The starting design is a 63-residue minibinder with three helices, and the prediction cannot place it on its target with any confidence. That target is the MPN domain of the UPF0758 protein Daud_1467 from Desulforudis audaxviator.

Target sequence: TVRTPEEAAGLVMEEMRYFDREHFWALVLNTKNRVLAVEKVSVGTLNSSSVHPRELFKNAIRRSAAALILVHNHPSGDPAPSPQDIELTQRLFEAGEIVGIKVLDHIIIGDNKFTSLKLEGLF

Starting binder: MSEAFWRMVLRIAAELFDEEGWTDADVERFYGVGEENPNPELVEIERAIKEHFREFRERKRRQ

Nothing here is measured in a laboratory: the structures are predicted, and each outcome is a computed rating of the interface. Every candidate makes one replacement in the working design, the best binder so far, and is compared with it. Only replacements that improve on it are kept.

## Candidate 1

How does F5L, in the binder's first helix, compare with the start?

It is a predicted loss. Leucine keeps the position hydrophobic while giving up the aromatic ring, but neither version has a reliable placement, so contacts cannot explain the difference.

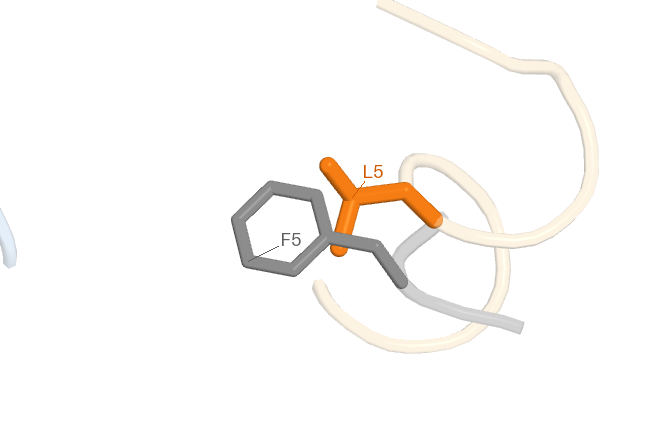
F5L, with the old binder laid onto the new pose, shows the old side chain in gray and the new in orange, with no target residue (blue in the close-ups) near enough to draw. Here and below, any dashes link polar atoms that lie close in one sampled model; the text counts only contacts that most of the models share.

## Candidate 2

What does W22F do in the loop after the first helix?

The calculation favors it, and it enters the working design. The binder now takes a definite position, with its Phe22 against target Ile61. The smaller ring may fit beside this branched hydrophobic residue more easily than tryptophan does.

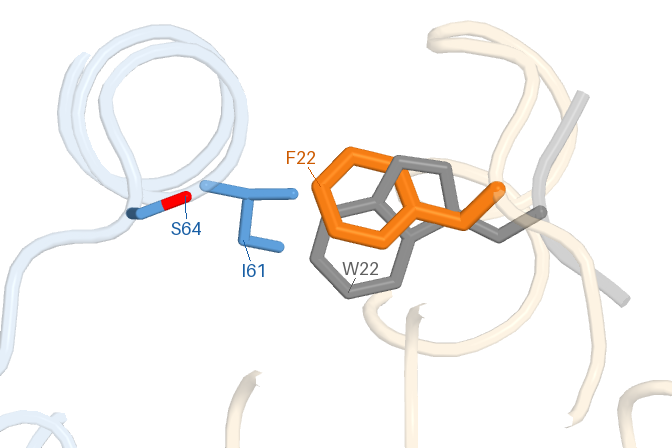
W22F is shown with target Ile61 and Ser64.

## Candidate 3

How does the third helix respond to I45N?

This candidate is inferior by the score. Binder Ile45 rests on target Val99, whereas the asparagine version has no dependable placement. A polar amide is probably a poor partner for valine's hydrocarbon side chain.

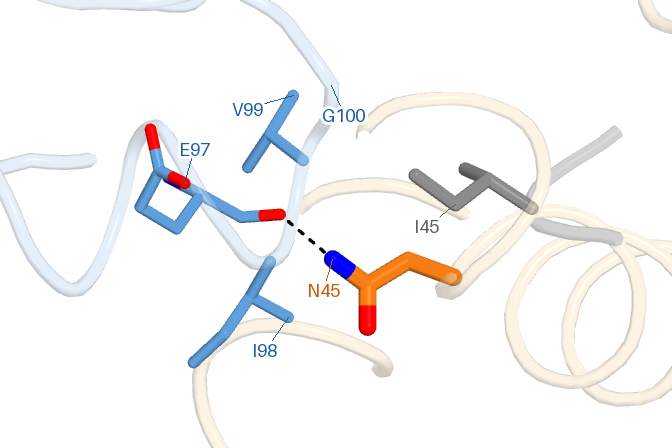
I45N appears beside target Glu97, Ile98, Val99 and Gly100.

## Candidate 4

What follows from I12R in the first helix?

A large predicted loss follows. Binder Ile12 lies against target Arg54, and with arginine in its place the docking becomes uncertain. Setting one positive charge beside another plausibly turns useful packing into repulsion.

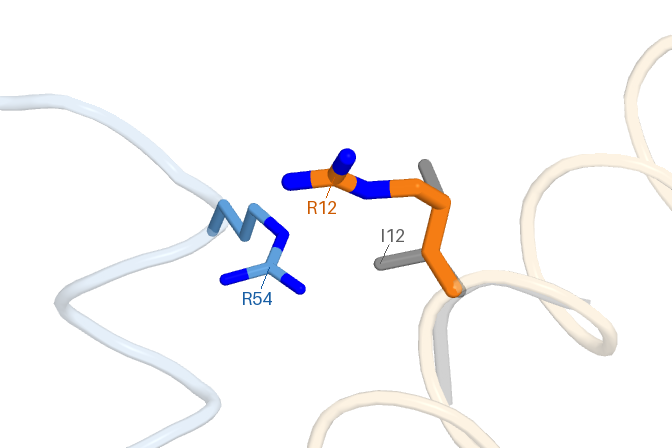
I12R, laid onto the earlier design's pose, is shown with target Arg54.

## Candidate 5

How does F17I, an exchange of hydrophobic residues in the first helix, fare?

It is strongly disfavored by the calculation. The ring of binder Phe17 meets target Ile61, but the isoleucine version cannot be placed reliably. Hydrophobicity alone seems insufficient, perhaps because the shorter, branched side chain lacks the ring's reach.

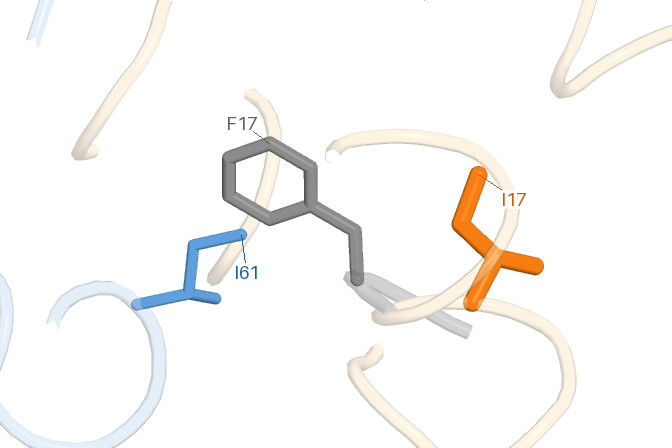
F17I is overlaid on the earlier pose beside target Ile61.

## Candidate 6

What happens with F30I in the second helix?

The result is far inferior by the score. Binder Phe30 nestles among target Ile61, Ser64 and Ile101, and with isoleucine no convincing complex emerges. A broad, flat ring likely spans these residues in a way that isoleucine cannot.

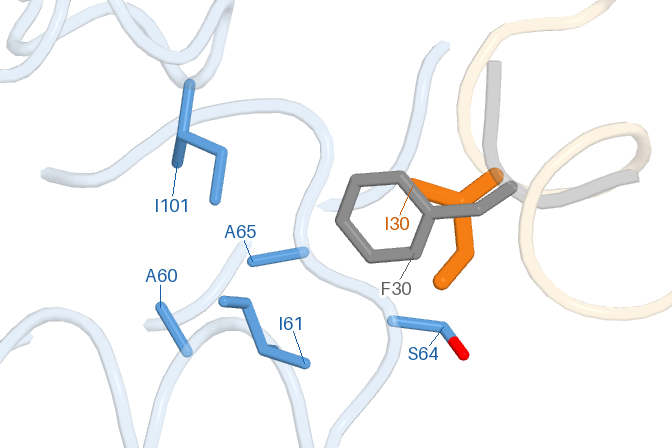
F30I is laid onto the earlier pose among target Ala60, Ile61, Ser64, Ala65 and Ile101.

## Candidate 7

What is the effect of E20W at the end of the first helix?

It brings a large predicted loss. Binder Glu20 leans on target Arg62, while the tryptophan version has no settled position. A bulky, rigid ring may be hard to accommodate where a flexible, polar side chain fits.

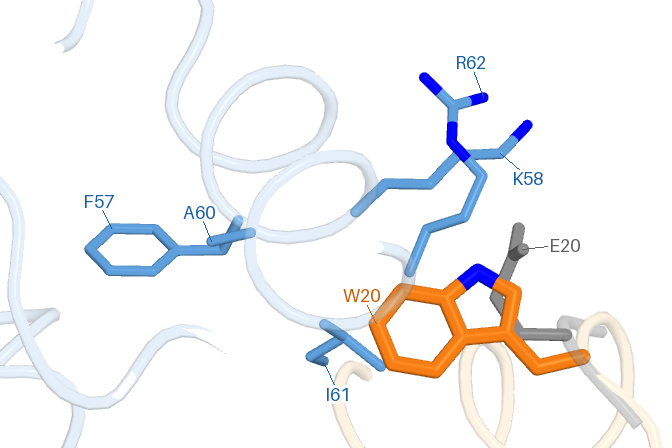
E20W is laid onto the earlier pose near target Phe57, Lys58, Ala60, Ile61 and Arg62.

## Candidate 8

How does E15W, further back along that helix, compare?

The calculation strongly disfavors it. Binder Glu15 only grazes target Arg54, yet tryptophan leaves the docking in doubt. So light a contact does not explain the size of the loss, though removing a negative charge near arginine could contribute.

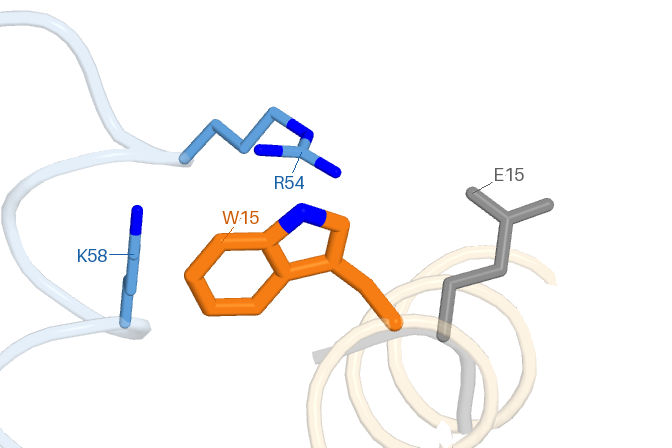
E15W is overlaid on the earlier pose with target Arg54 and Lys58.

## Candidate 9

What does E19S do near the end of the first helix?

It is far inferior by the score. Binder Glu19 forms a salt bridge, a pairing of opposite charges, with target Arg54, and the serine version lacks a trustworthy placement. Serine is probably too short to reach the arginine.

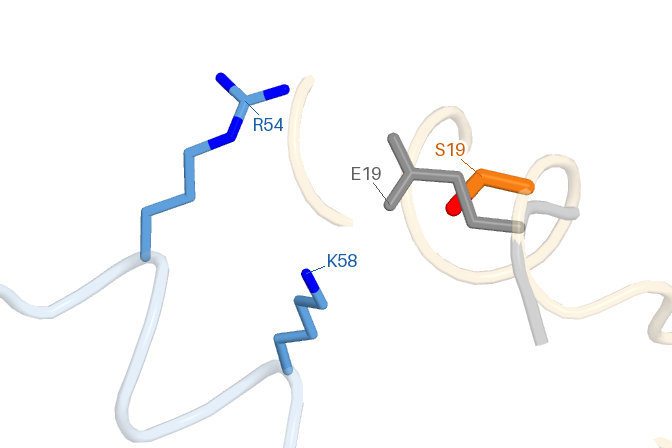
E19S appears with target Arg54 and Lys58.

## Candidate 10

How is L16G, also in the first helix, rated?

The predicted loss is large. Binder Leu16 fits among target Arg54, Phe57, Lys58 and Ile61, and with glycine the complex becomes uncertain. Removing the side chain likely leaves a gap, and glycine's flexibility may also weaken the helix.

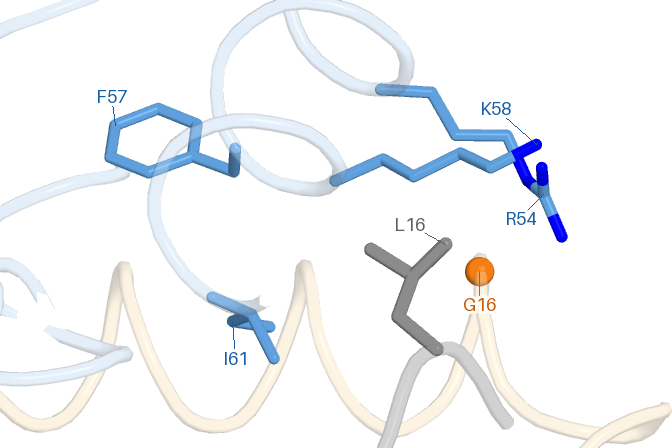
L16G is laid onto the earlier pose among target Arg54, Phe57, Lys58 and Ile61.

## Candidate 11

What comes of F30G in the second helix?

It is heavily disfavored by the calculation. Glycine offers nothing in place of the ring that meets target Ile61, Ser64 and Ile101, and the binder has no clear position. As with F30I, the missing aromatic surface is a likely cause.

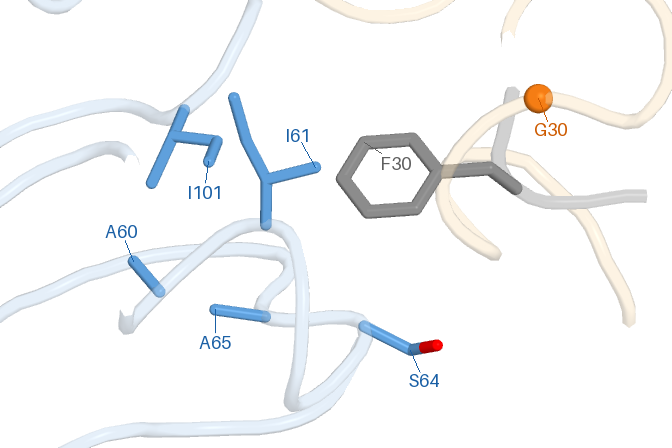
F30G is shown with target Ala60, Ile61, Ser64, Ala65 and Ile101.

## Candidate 12

How does W6K, early in the first helix, turn out?

It gives a large predicted gain and joins W22F in the working design. Binder Lys6 lies against target Ile98, just as Trp6 does. Lysine's carbon chain may preserve that packing with less bulk while its charged tip faces water. Binder Glu41 also comes close to target Glu97, a normally unfavorable meeting of like charges, so the contacts do not readily explain the gain.

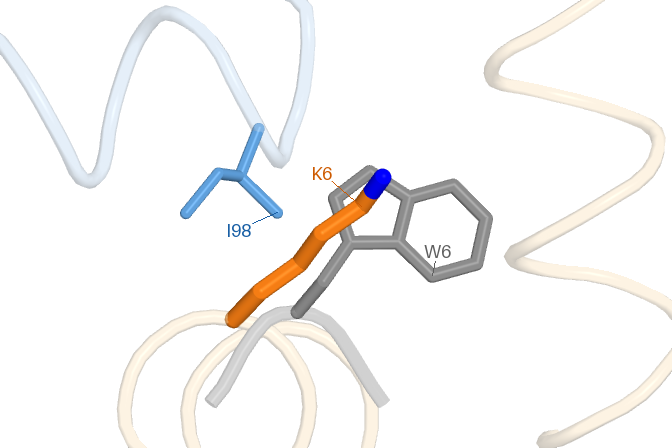
W6K appears beside target Ile98.

## Candidate 13

What is the outcome of Y31Q in the second helix?

This candidate is far inferior by the score. Binder Tyr31 makes a hydrogen bond to the backbone of target Val99, and the glutamine version cannot be docked with confidence. Glutamine can form hydrogen bonds too, but probably lacks the reach and rigidity for this one.

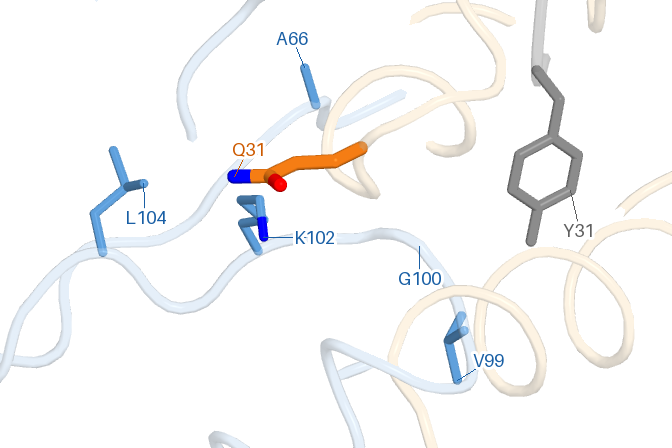
Y31Q is laid onto the earlier pose near target Ala66, Val99, Gly100, Lys102 and Leu104.

## Candidate 14

How does F30V fare in the same helix, now that the binder carries Lys6?

It produces a large predicted loss. Unlike the ring seated among target Ile61, Ser64 and Ile101, valine makes no consistent contact. The binder also loses the packing of its Met1, Ala13 and Phe22 against target Ile98, Val99 and Ile61, respectively. This suggests that Phe30 helps seat the wider interface.

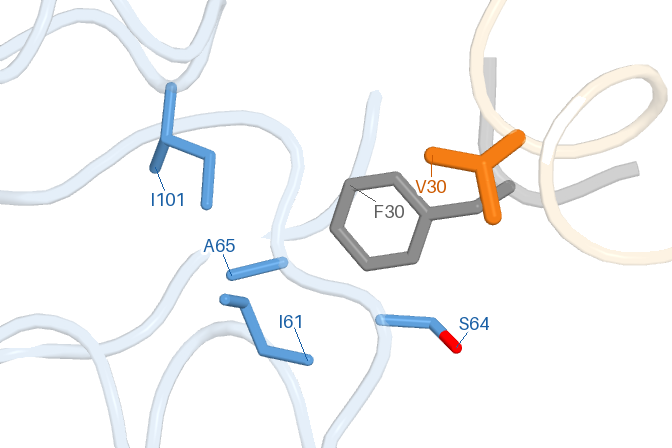
F30V is shown with target Ile61, Ser64, Ala65 and Ile101.

## Candidate 15

What does A13G do in the middle of the first helix?

The calculation strongly disfavors it. The methyl group of binder Ala13 touches target Val99, and without it the placement is unreliable. Both that close fit and alanine's greater tendency to form helices may matter.

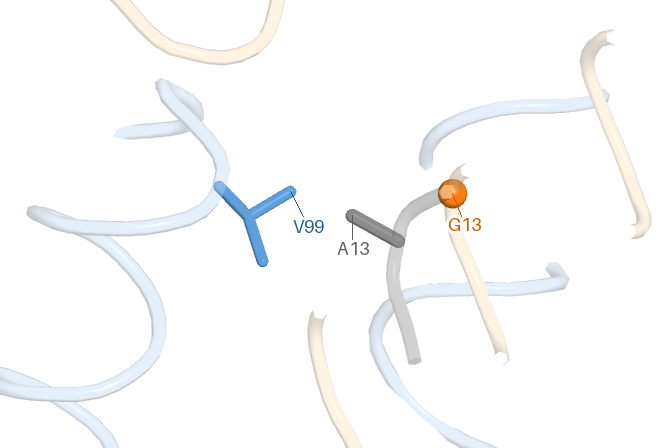
A13G appears beside target Val99.

## Candidate 16

How does E19Q, in the first helix, compare with the working design?

The two are about level by the score, and Glu19 stays. Its salt bridge with target Arg54 gives way to a glancing touch from glutamine. Set beside E19S, this suggests that length matters more than charge here, although the serine candidate lacks W6K.

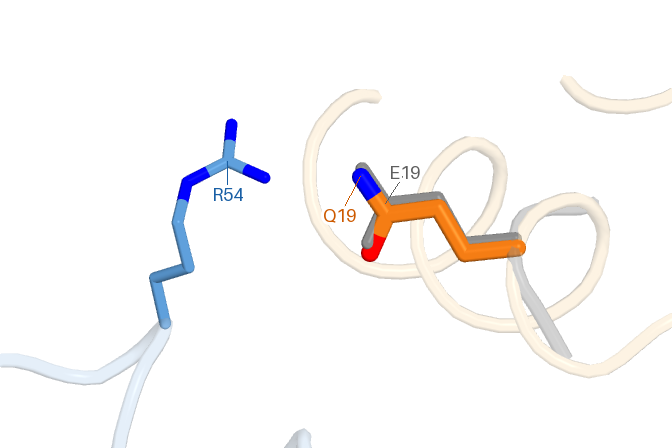
E19Q is shown with target Arg54.

## Candidate 17

What happens when E20R reverses a charge at the end of the first helix?

The prediction is essentially unchanged, so Glu20 remains. Binder Arg20 keeps the packing against target Arg62 and adds hydrogen bonds to the backbone of target Ile61 and Arg62. Meanwhile, binder Phe22 loses its contact with Ile61, which may offset the new bonds. Taken with E20W, the position seems to accept either charge on a flexible side chain.

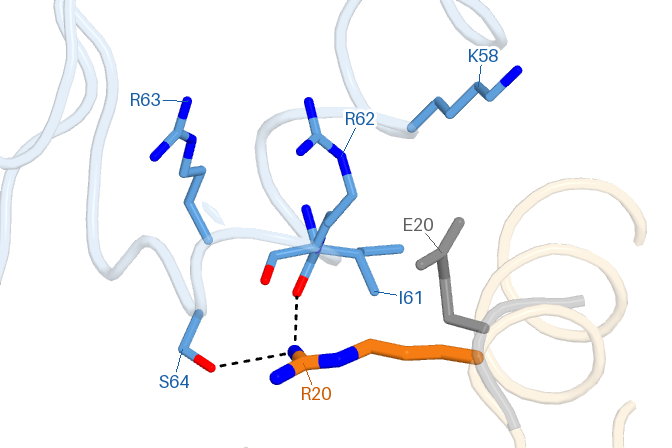
E20R appears with target Lys58, Ile61, Arg62, Arg63 and Ser64.

## Candidate 18

How does the first helix respond to L16Y?

The result is far inferior by the score. Tyrosine keeps leucine's contacts with target Arg54, Lys58 and Ile61 but misses Phe57. Binder Glu19 gains a salt bridge with target Lys58, while binder Phe5 parts from target Arg91, Glu94 and Ala95. The larger side chain may tilt the helix, lifting its first turns away.

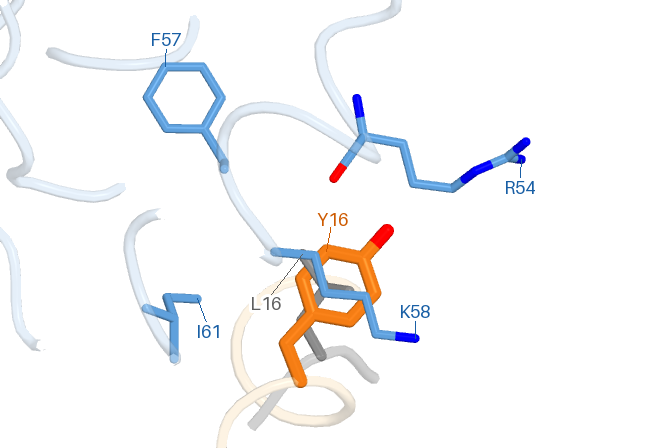
L16Y is shown among target Arg54, Phe57, Lys58 and Ile61.

## Candidate 19

What is the effect of F53M in the third helix?

It is favored by the calculation and is kept. Neither phenylalanine nor methionine makes lasting contact with the target, so the contacts offer no explanation. An effect on how the binder's own helices pack is possible.

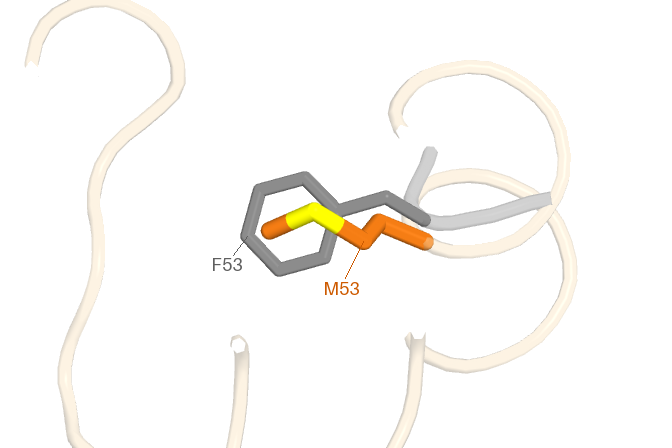
F53M is shown with no target residue near enough to draw.

## The resulting design

The best design overall is W6K/W22F/F53M. It is far superior to the start by the score, and its interface is predicted with confidence.

Final binder: MSEAFKRMVLRIAAELFDEEGFTDADVERFYGVGEENPNPELVEIERAIKEHMREFRERKRRQ

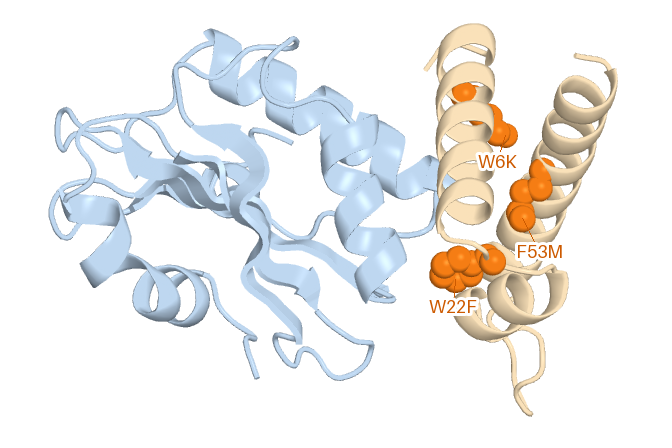
The whole final complex shows the target in pale blue and the binder in pale orange, with the side chains changed by W6K/W22F/F53M as orange spheres.

## What the target wants from a binder

The predictions favor closely fitted hydrophobic side chains across two target helices. Around target Phe57 and Ile61, they favor leucine at binder position 16 and phenylalanine at 17, 22 and 30. Around target Val99, they favor the binder's small Ala13, its hydrophobic Ile45 and a backbone hydrogen bond from its Tyr31. Binder Met1, Phe5, Lys6, Val9 and Leu10 cover target Ile98 in the final model, with lysine much preferred to tryptophan at position 6. Away from the interface, methionine is preferred to phenylalanine at binder position 53.

Beside the target's positively charged Arg54, the favored arrangement is packing from binder Ile12 together with long polar side chains: Glu15 and Glu19 both form salt bridges to it in the final model. There is some freedom of charge along this edge, since glutamine at binder position 19 or arginine at 20 does about as well as glutamate.

The predictions argue against glycine at binder positions 13, 16 and 30, aliphatic substitutes for the rings at 5, 17 and 30, and bulky aromatics at 15, 16 and 20. They also disfavor arginine at 12, asparagine at 45, and shorter side chains at 19 and 31. At the hydrophobic positions, they favor matching the size and shape of the side chain as well as its chemistry.